The target is a DUF2007 domain-containing protein from Thiothrix, and the sequence used here may be just one domain of it. Its binding site combines a helical surface with a stretch of loops near the C terminus, and the binder is a helical miniprotein of 87 residues. All structures and binding changes described here come from a model's predictions, with nothing measured.

Target sequence: MMKRVYTSATPMMASFLHDVLENAGIRCILKNYFLSGGTGELPVNETWPELWVQEADETRALAVIRLTLEARTNAPDWTCPSCHERIEGQFQACWNCGYTAESA

Starting binder: SPAGEARQINRRAQVKLQRLMRRLKRERASPAEMERELNALLDEIKREFQEHLARVPEEEKEEIALKIALAMYPLVQIADDFLEANQ

Structure prediction before any mutation:
Amino acid sequence: MMKRVYTSATPMMASFLHDVLENAGIRCILKNYFLSGGTGELPVNETWPELWVQEADETRALAVIRLTLEARTNAPDWTCPSCHERIEGQFQACWNCGYTAESA
Amino acid sequence: SPAGEARQINRRAQVKLQRLMRRLKRERASPAEMERELNALLDEIKREFQEHLARVPEEEKEEIALKIALAMYPLVQIADDFLEANQ
Repeated sequence: MMKRVYTSATPMMASFLHDVLENAGIRCILKNYFLSGGTGELPVNETWPELWVQEADETRALAVIRLTLEARTNAPDWTCPSCHERIEGQFQACWNCGYTAESA
Repeated sequence: SPAGEARQINRRAQVKLQRLMRRLKRERASPAEMERELNALLDEIKREFQEHLARVPEEEKEEIALKIALAMYPLVQIADDFLEANQ
């Protein structure tokens, strides 16, 4: 029996999480994957991209997804010491000159 | 080195993503345009990583693929958060 473990209005995270689950050894199916820009029709709310796994994998898949989504940083904004542009804290590289705030 | 090249790809990707997001906001792009442009950029970045991985010695491919996945996750998360914030 297949169980839905993820859905999002944006296909990019669904596609990425599909790859993450597969790399973790969890076979999963990506449903309703459509490009919304340029050449594809926008999905309606009830046809958003979804990730589905076997029931036996549901708990493990939910845990992987939750940990992945919770790893978001909330670091404070910073000023590039090289070119003095303001950089949002989620980035480690300056958009203007390429200065790296820390080793990647 | 293979890890060093992956880090440089990631550095350039972060620069490109920031510049794209700044342009999309400045131009007041529609949500559909934002999603299209962000997907195109993420696909370009993925291709660059995949081309690098193809040149990595077989013995190192698994390690480098992991580093690539870890570099890509923040970029995808940032793009997704940007789209959510601009609905």

At the start, binder helix 1 lies along the target loop carrying F91 and W95, while helices 2 and 3 meet the target helix carrying M12, M13 and F16. Each step changes the binder and is compared with the running best, initially this starting design.

The first step pairs A69L with V76N in helix 3. Binder A69 only grazes target F16, whereas V76 sits against target M12, M13 and F16. The pair is computed to be unfavorable and is dropped. The model cannot place this variant reliably. A polar amide among those hydrophobic side chains is a plausible cost, although the leucine may contribute.

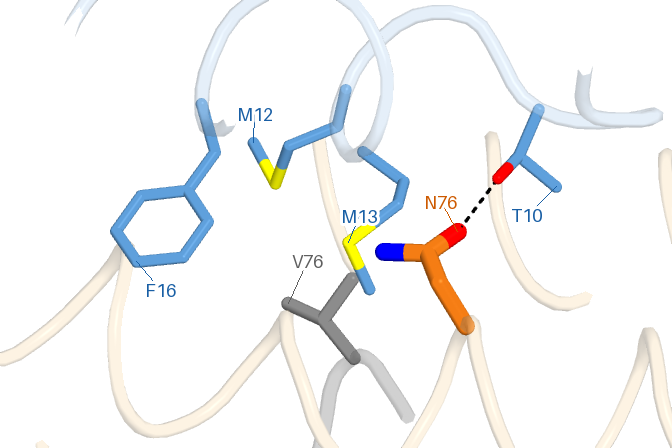
V76N beside target T10, M12, M13 and F16, with the old side chain in gray, the new one in orange and the target's residues in blue. Each close-up shows one of several predicted models, with close polar atoms joined by dashes; some don't hold up in repeat predictions, and the text doesn't count them.

Next comes E62L, at a helix 3 position with no consistent target contact. It is computed to be neutral, so the start stays. Leucine finds no partner either, which probably explains why removing the charge matters so little.

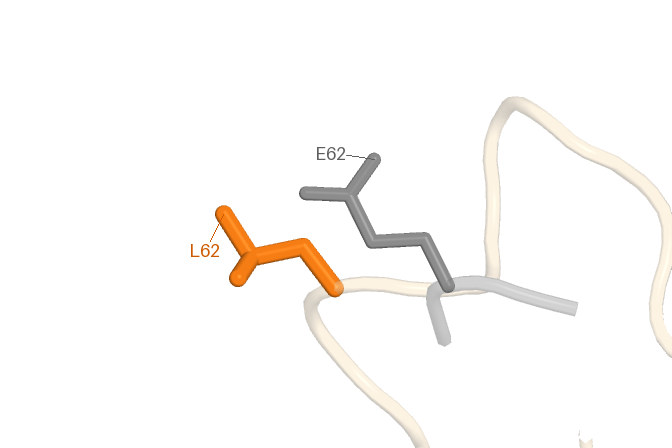
E62L, with no target residue near enough to be drawn.

In helix 1, R11E reverses the charge of an arginine that hydrogen-bonds to target T100. The predicted effect is neutral, and the change is not kept. Glutamate rests against T100 without that bond, suggesting that neither the bond nor the positive charge is essential.

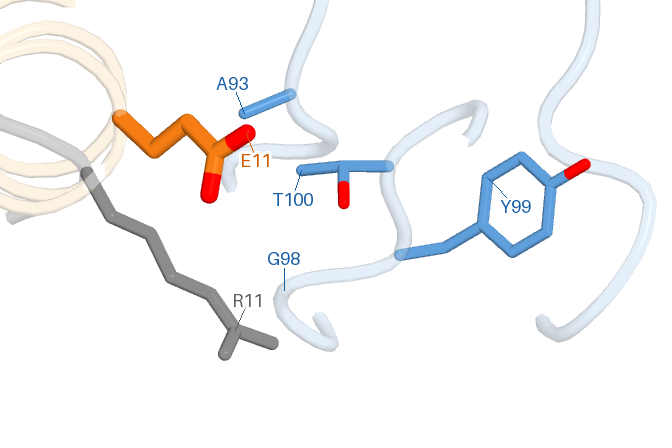
R11E with target A93, G98, Y99 and T100.

Q18M and Y73N come together. Binder Q18 lies against target F91 and W95 and hydrogen-bonds to the A93 backbone, while binder Y73 contacts target F16 and T68. The computed result is level with the running best, which stands. Both new residues preserve the packing. M18 gives up the backbone bond and N73 makes one to target T68, so losses and gains, here and elsewhere along helix 1, may cancel.

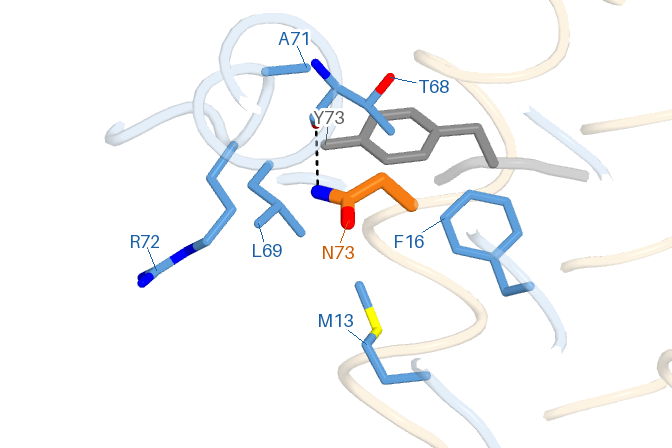
Y73N among target M13, F16, T68, L69, A71 and R72.

The next step combines V76I, facing target M12, M13 and F16, with I78L, where the isoleucine touches target Q90 and F91. This is computed to be unfavorable, and neither change is retained. No dependable binding arrangement emerges. Both substitutions preserve hydrophobicity, so shape may be the issue, but the pair cannot tell us at which position.

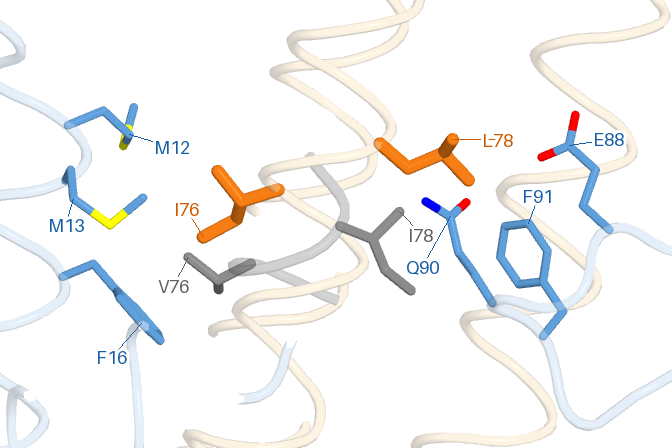
V76I and I78L with target M12, M13, F16, E88, Q90 and F91.

V76L alone lengthens the side chain lying on target M12, M13 and F16. It comes out neutral in the prediction, and valine stays. Leucine reaches the same residues, so the patch apparently accommodates its extra carbon without rewarding it.

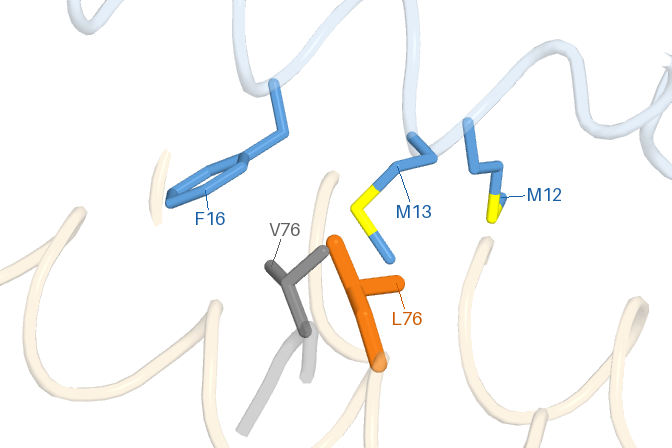
V76L against target M12, M13 and F16.

In helix 2, L42F replaces a leucine that leans on target M12. The change is computed to be favorable and becomes part of the running best. Phenylalanine keeps the M12 contact, and binder L75 now meets target F91. Aromatic rings often pair well with methionine, though the benefit could equally come from a small adjustment in how the helices sit.

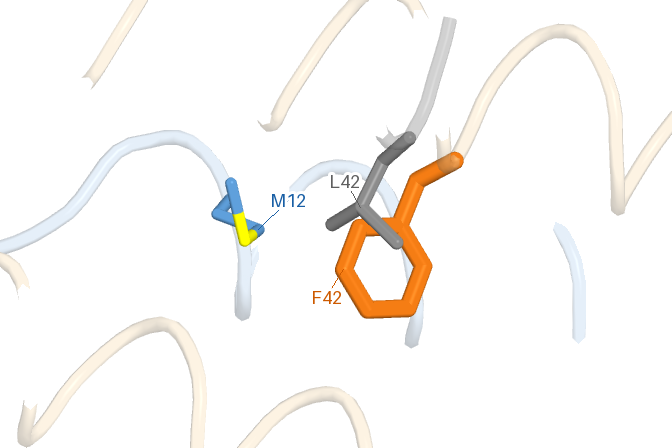
L42F next to target M12.

With F42 in place, V76I is tried by itself, again replacing the valine on target M12, M13 and F16. It is computed to be strongly unfavorable and is discarded. Isoleucine has the same partners, so the contacts do not explain the drop. Since leucine was tolerated, albeit before L42F, the placement of the extra carbon may matter more than its volume.

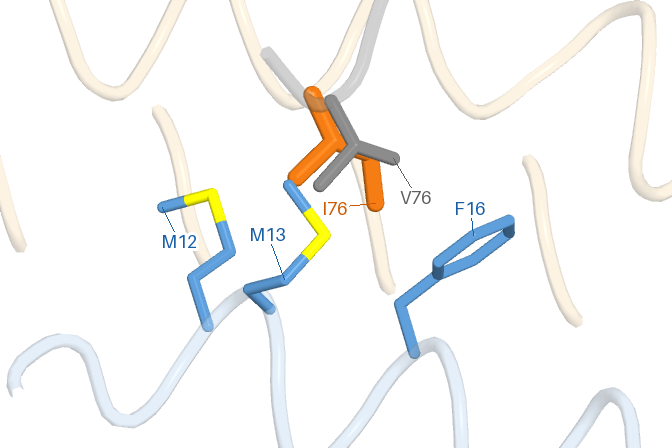
V76I against target M12, M13 and F16.

V15Y and Q77M alter a helix 1 valine touching target W95 and a helix 3 glutamine touching target M13. Together they are computed to be unfavorable, leaving the running best unchanged. Y15 still contacts W95, but M77 only brushes target M13 and R72. Hydrogen bonds from binder Q14 to target Q92 and from binder R19 to the target N96 backbone disappear. The bulky tyrosine may displace the loop, though looser packing at position 77 could also be responsible.

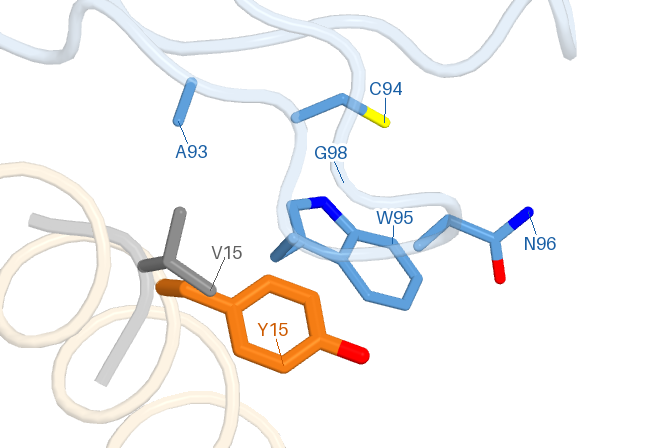
V15Y beside target A93, C94, W95, N96 and G98.

Q18N shortens the glutamine that contacts target F91, W95 and the A93 backbone, while L75R replaces a leucine on target F91. The combination is computed to be strongly unfavorable and is set aside. N18 keeps the aromatic contacts but loses the backbone bond, R75 hydrogen-bonds to target Q92, and binder Q14 shifts its packing from F91 to Q92. The Q18M variant lost the same backbone bond without a net penalty, so poorer cover of F91 seems a likelier cause.

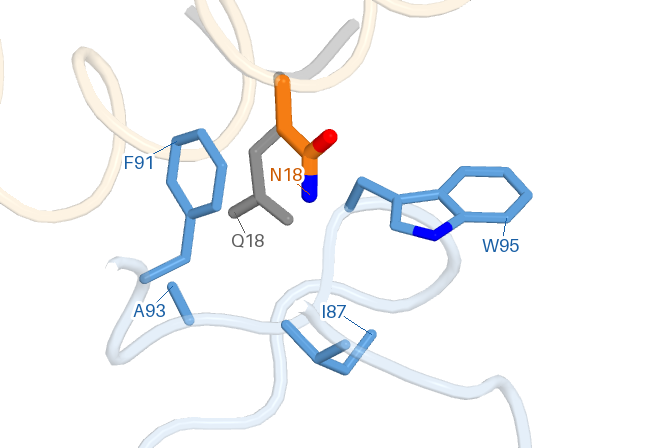
Q18N with target I87, F91, A93 and W95.

R22D and V76T follow, changing an arginine that lies on target W95 and the valine on target M12, M13 and F16. This step is computed to be strongly unfavorable too, and is not carried forward. With no trustworthy modelled complex, we can only reason from chemistry: aspartate lacks arginine's reach across an indole ring, and threonine puts a hydroxyl into a nonpolar patch. Either could hurt.

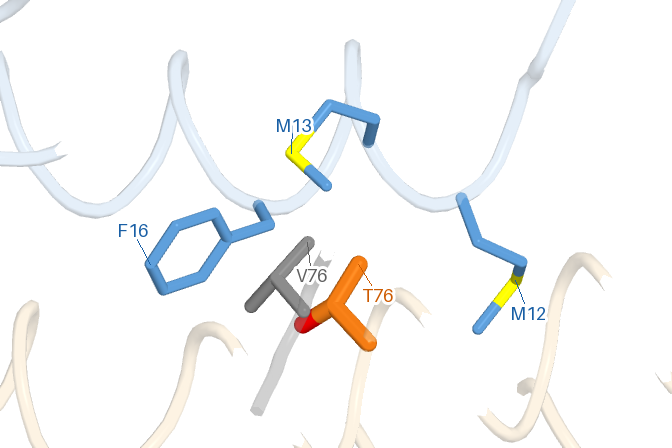
V76T facing target M12, M13 and F16.

The next changes are R11N and D80N. In the running best, binder R11 touches target T100 and forms a salt bridge with target E102, while binder D80 contacts and hydrogen-bonds to target T10. The outcome is computed to be unfavorable, so both are dropped. The asparagines stay against T100 and T10, but the salt bridge and hydrogen bond are gone, and binder A79 leaves target M12. These losses may add up, and neither change can be singled out.

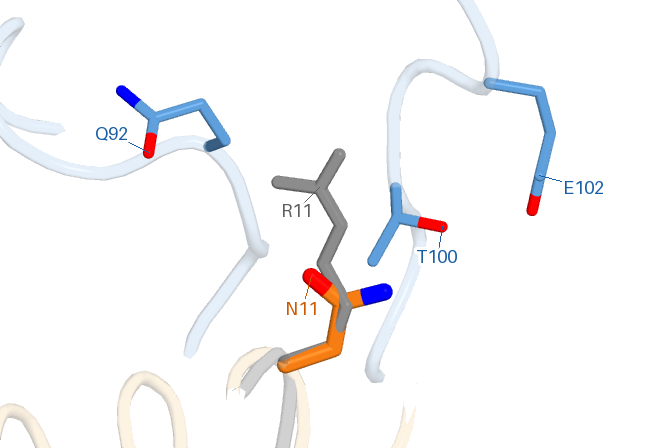
R11N near target Q92, T100 and E102.

L70R puts arginine in place of a helix 3 leucine that touches target A71. It is computed to be strongly favorable and joins F42 in the running best. R70 preserves the A71 contact and adds a hydrogen bond to the backbone of target L67. Binder L53 also reaches target N23, and binder A69 reaches target T68. Arginine probably suits this spot because its aliphatic stem can pack like leucine while its tip donates to a carbonyl near the end of the target helix.

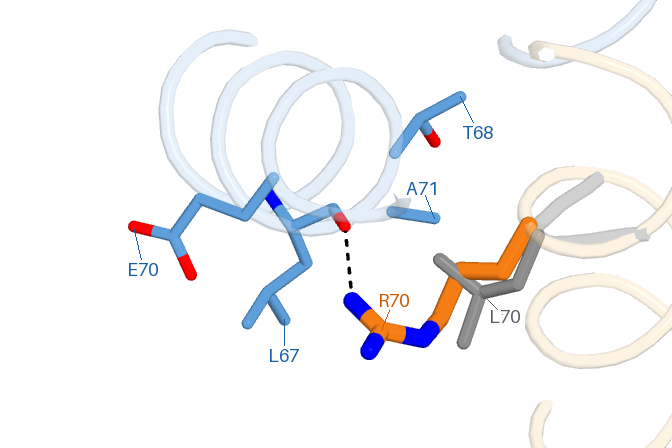
L70R beside target L67, T68, E70 and A71.

R11L and F42V then replace the arginine on target T100 and E102 and the phenylalanine on target M12. The pair is computed to be favorable, and both enter the running best. L11 gives up the salt bridge and lies against target Q92 and T100, while V42 still touches M12. Binder K46 now engages target S15 and F16, and binder Q50 hydrogen-bonds to target N23, although binder V15, L17 and L75 lose their contacts with the loop aromatics. A smaller residue at 42 may let helix 2 settle closer, but neither change is isolated. Both phenylalanine and valine appear in improved variants, so size alone gives no rule.

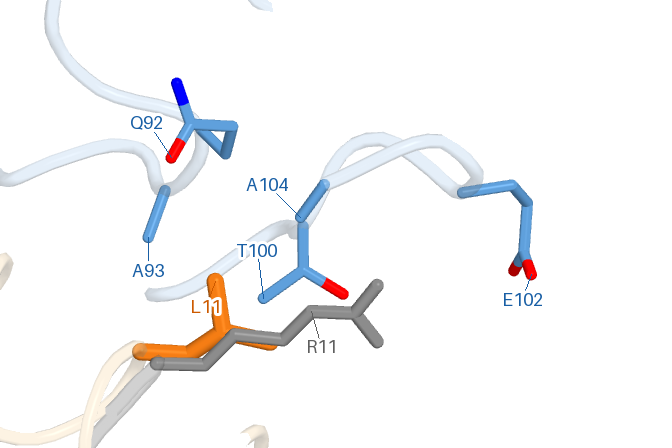
R11L with target Q92, A93, T100, E102 and A104.

L66M is combined with D80N, changing a leucine on target L67 and the aspartate bonded to target T10. The step is computed to be neutral and is not adopted. M66 touches both target L67 and T68, while N80 again keeps its contact without the hydrogen bond. That bond may be dispensable, or the methionine may compensate for it.

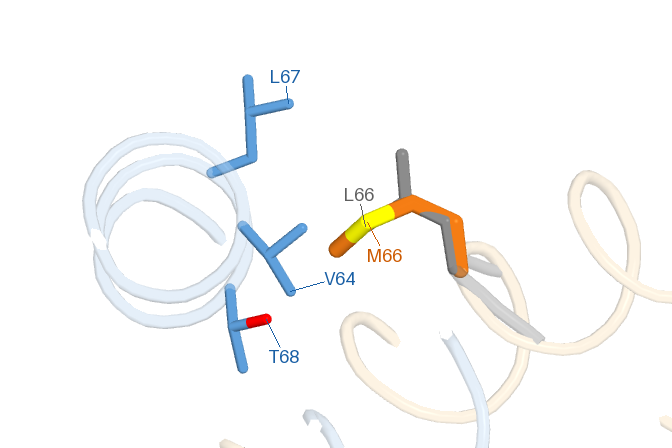
L66M near target V64, L67 and T68.

R22M and A69W replace the arginine on target W95 and an alanine that now sits against target V20 and T68. The result is computed to be strongly unfavorable, and the running best holds. M22 stays on W95, and W69 contacts target V20 and N23, hydrogen-bonding to the latter. Some contacts appear elsewhere, but binder V42 loses target M12 and binder K46 loses target S15 and F16. The large indole plausibly levers helix 2 out of position, although R22M may share the blame.

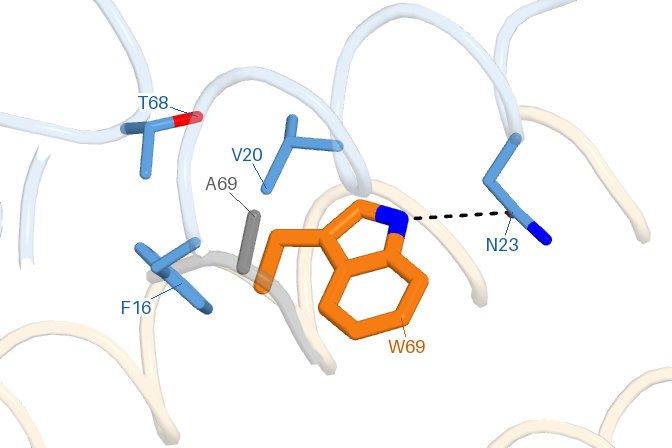
A69W among target F16, V20, N23 and T68.

The best design overall carries R11L, L42V and L70R relative to the start, and its binding is computed to be far more favorable.

Final binder: SPAGEARQINLRAQVKLQRLMRRLKRERASPAEMERELNALVDEIKREFQEHLARVPEEEKEEIALKIARAMYPLVQIADDFLEANQ

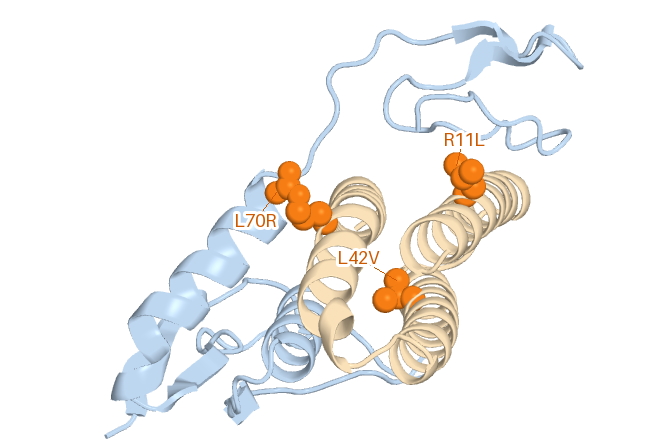
The whole final complex, with the target in pale blue, the binder in pale orange and the side chains that differ from the start as orange spheres.

The predictions favor a binder that covers both the target's M12, M13 and F16 patch and its F91 and W95 loop. On the helical patch, binder position 76 is best left as valine. Leucine is tolerated, isoleucine is strongly disfavored, and the variants carrying polar residues there fare poorly. The clearest single gain is arginine at 70, which combines packing on target A71 with a bond to the L67 backbone. Position 42 supplies a hydrophobic contact to target M12, with valine favored in combination with leucine at 11, where a charge appears unnecessary.

Along the loop, the favored design keeps binder Q14, Q18 and R19 bonded to the target backbone, with R22 on target W95 and I78 on target Q90 and F91. Paired changes give less certain evidence, but they argue against bulky residues at binder positions 15 and 69, aspartate at 22 and arginine at 75. Overall, the predictions reward closely fitting nonpolar side chains on the target's hydrophobic patches, with long polar ones making hydrogen bonds around them.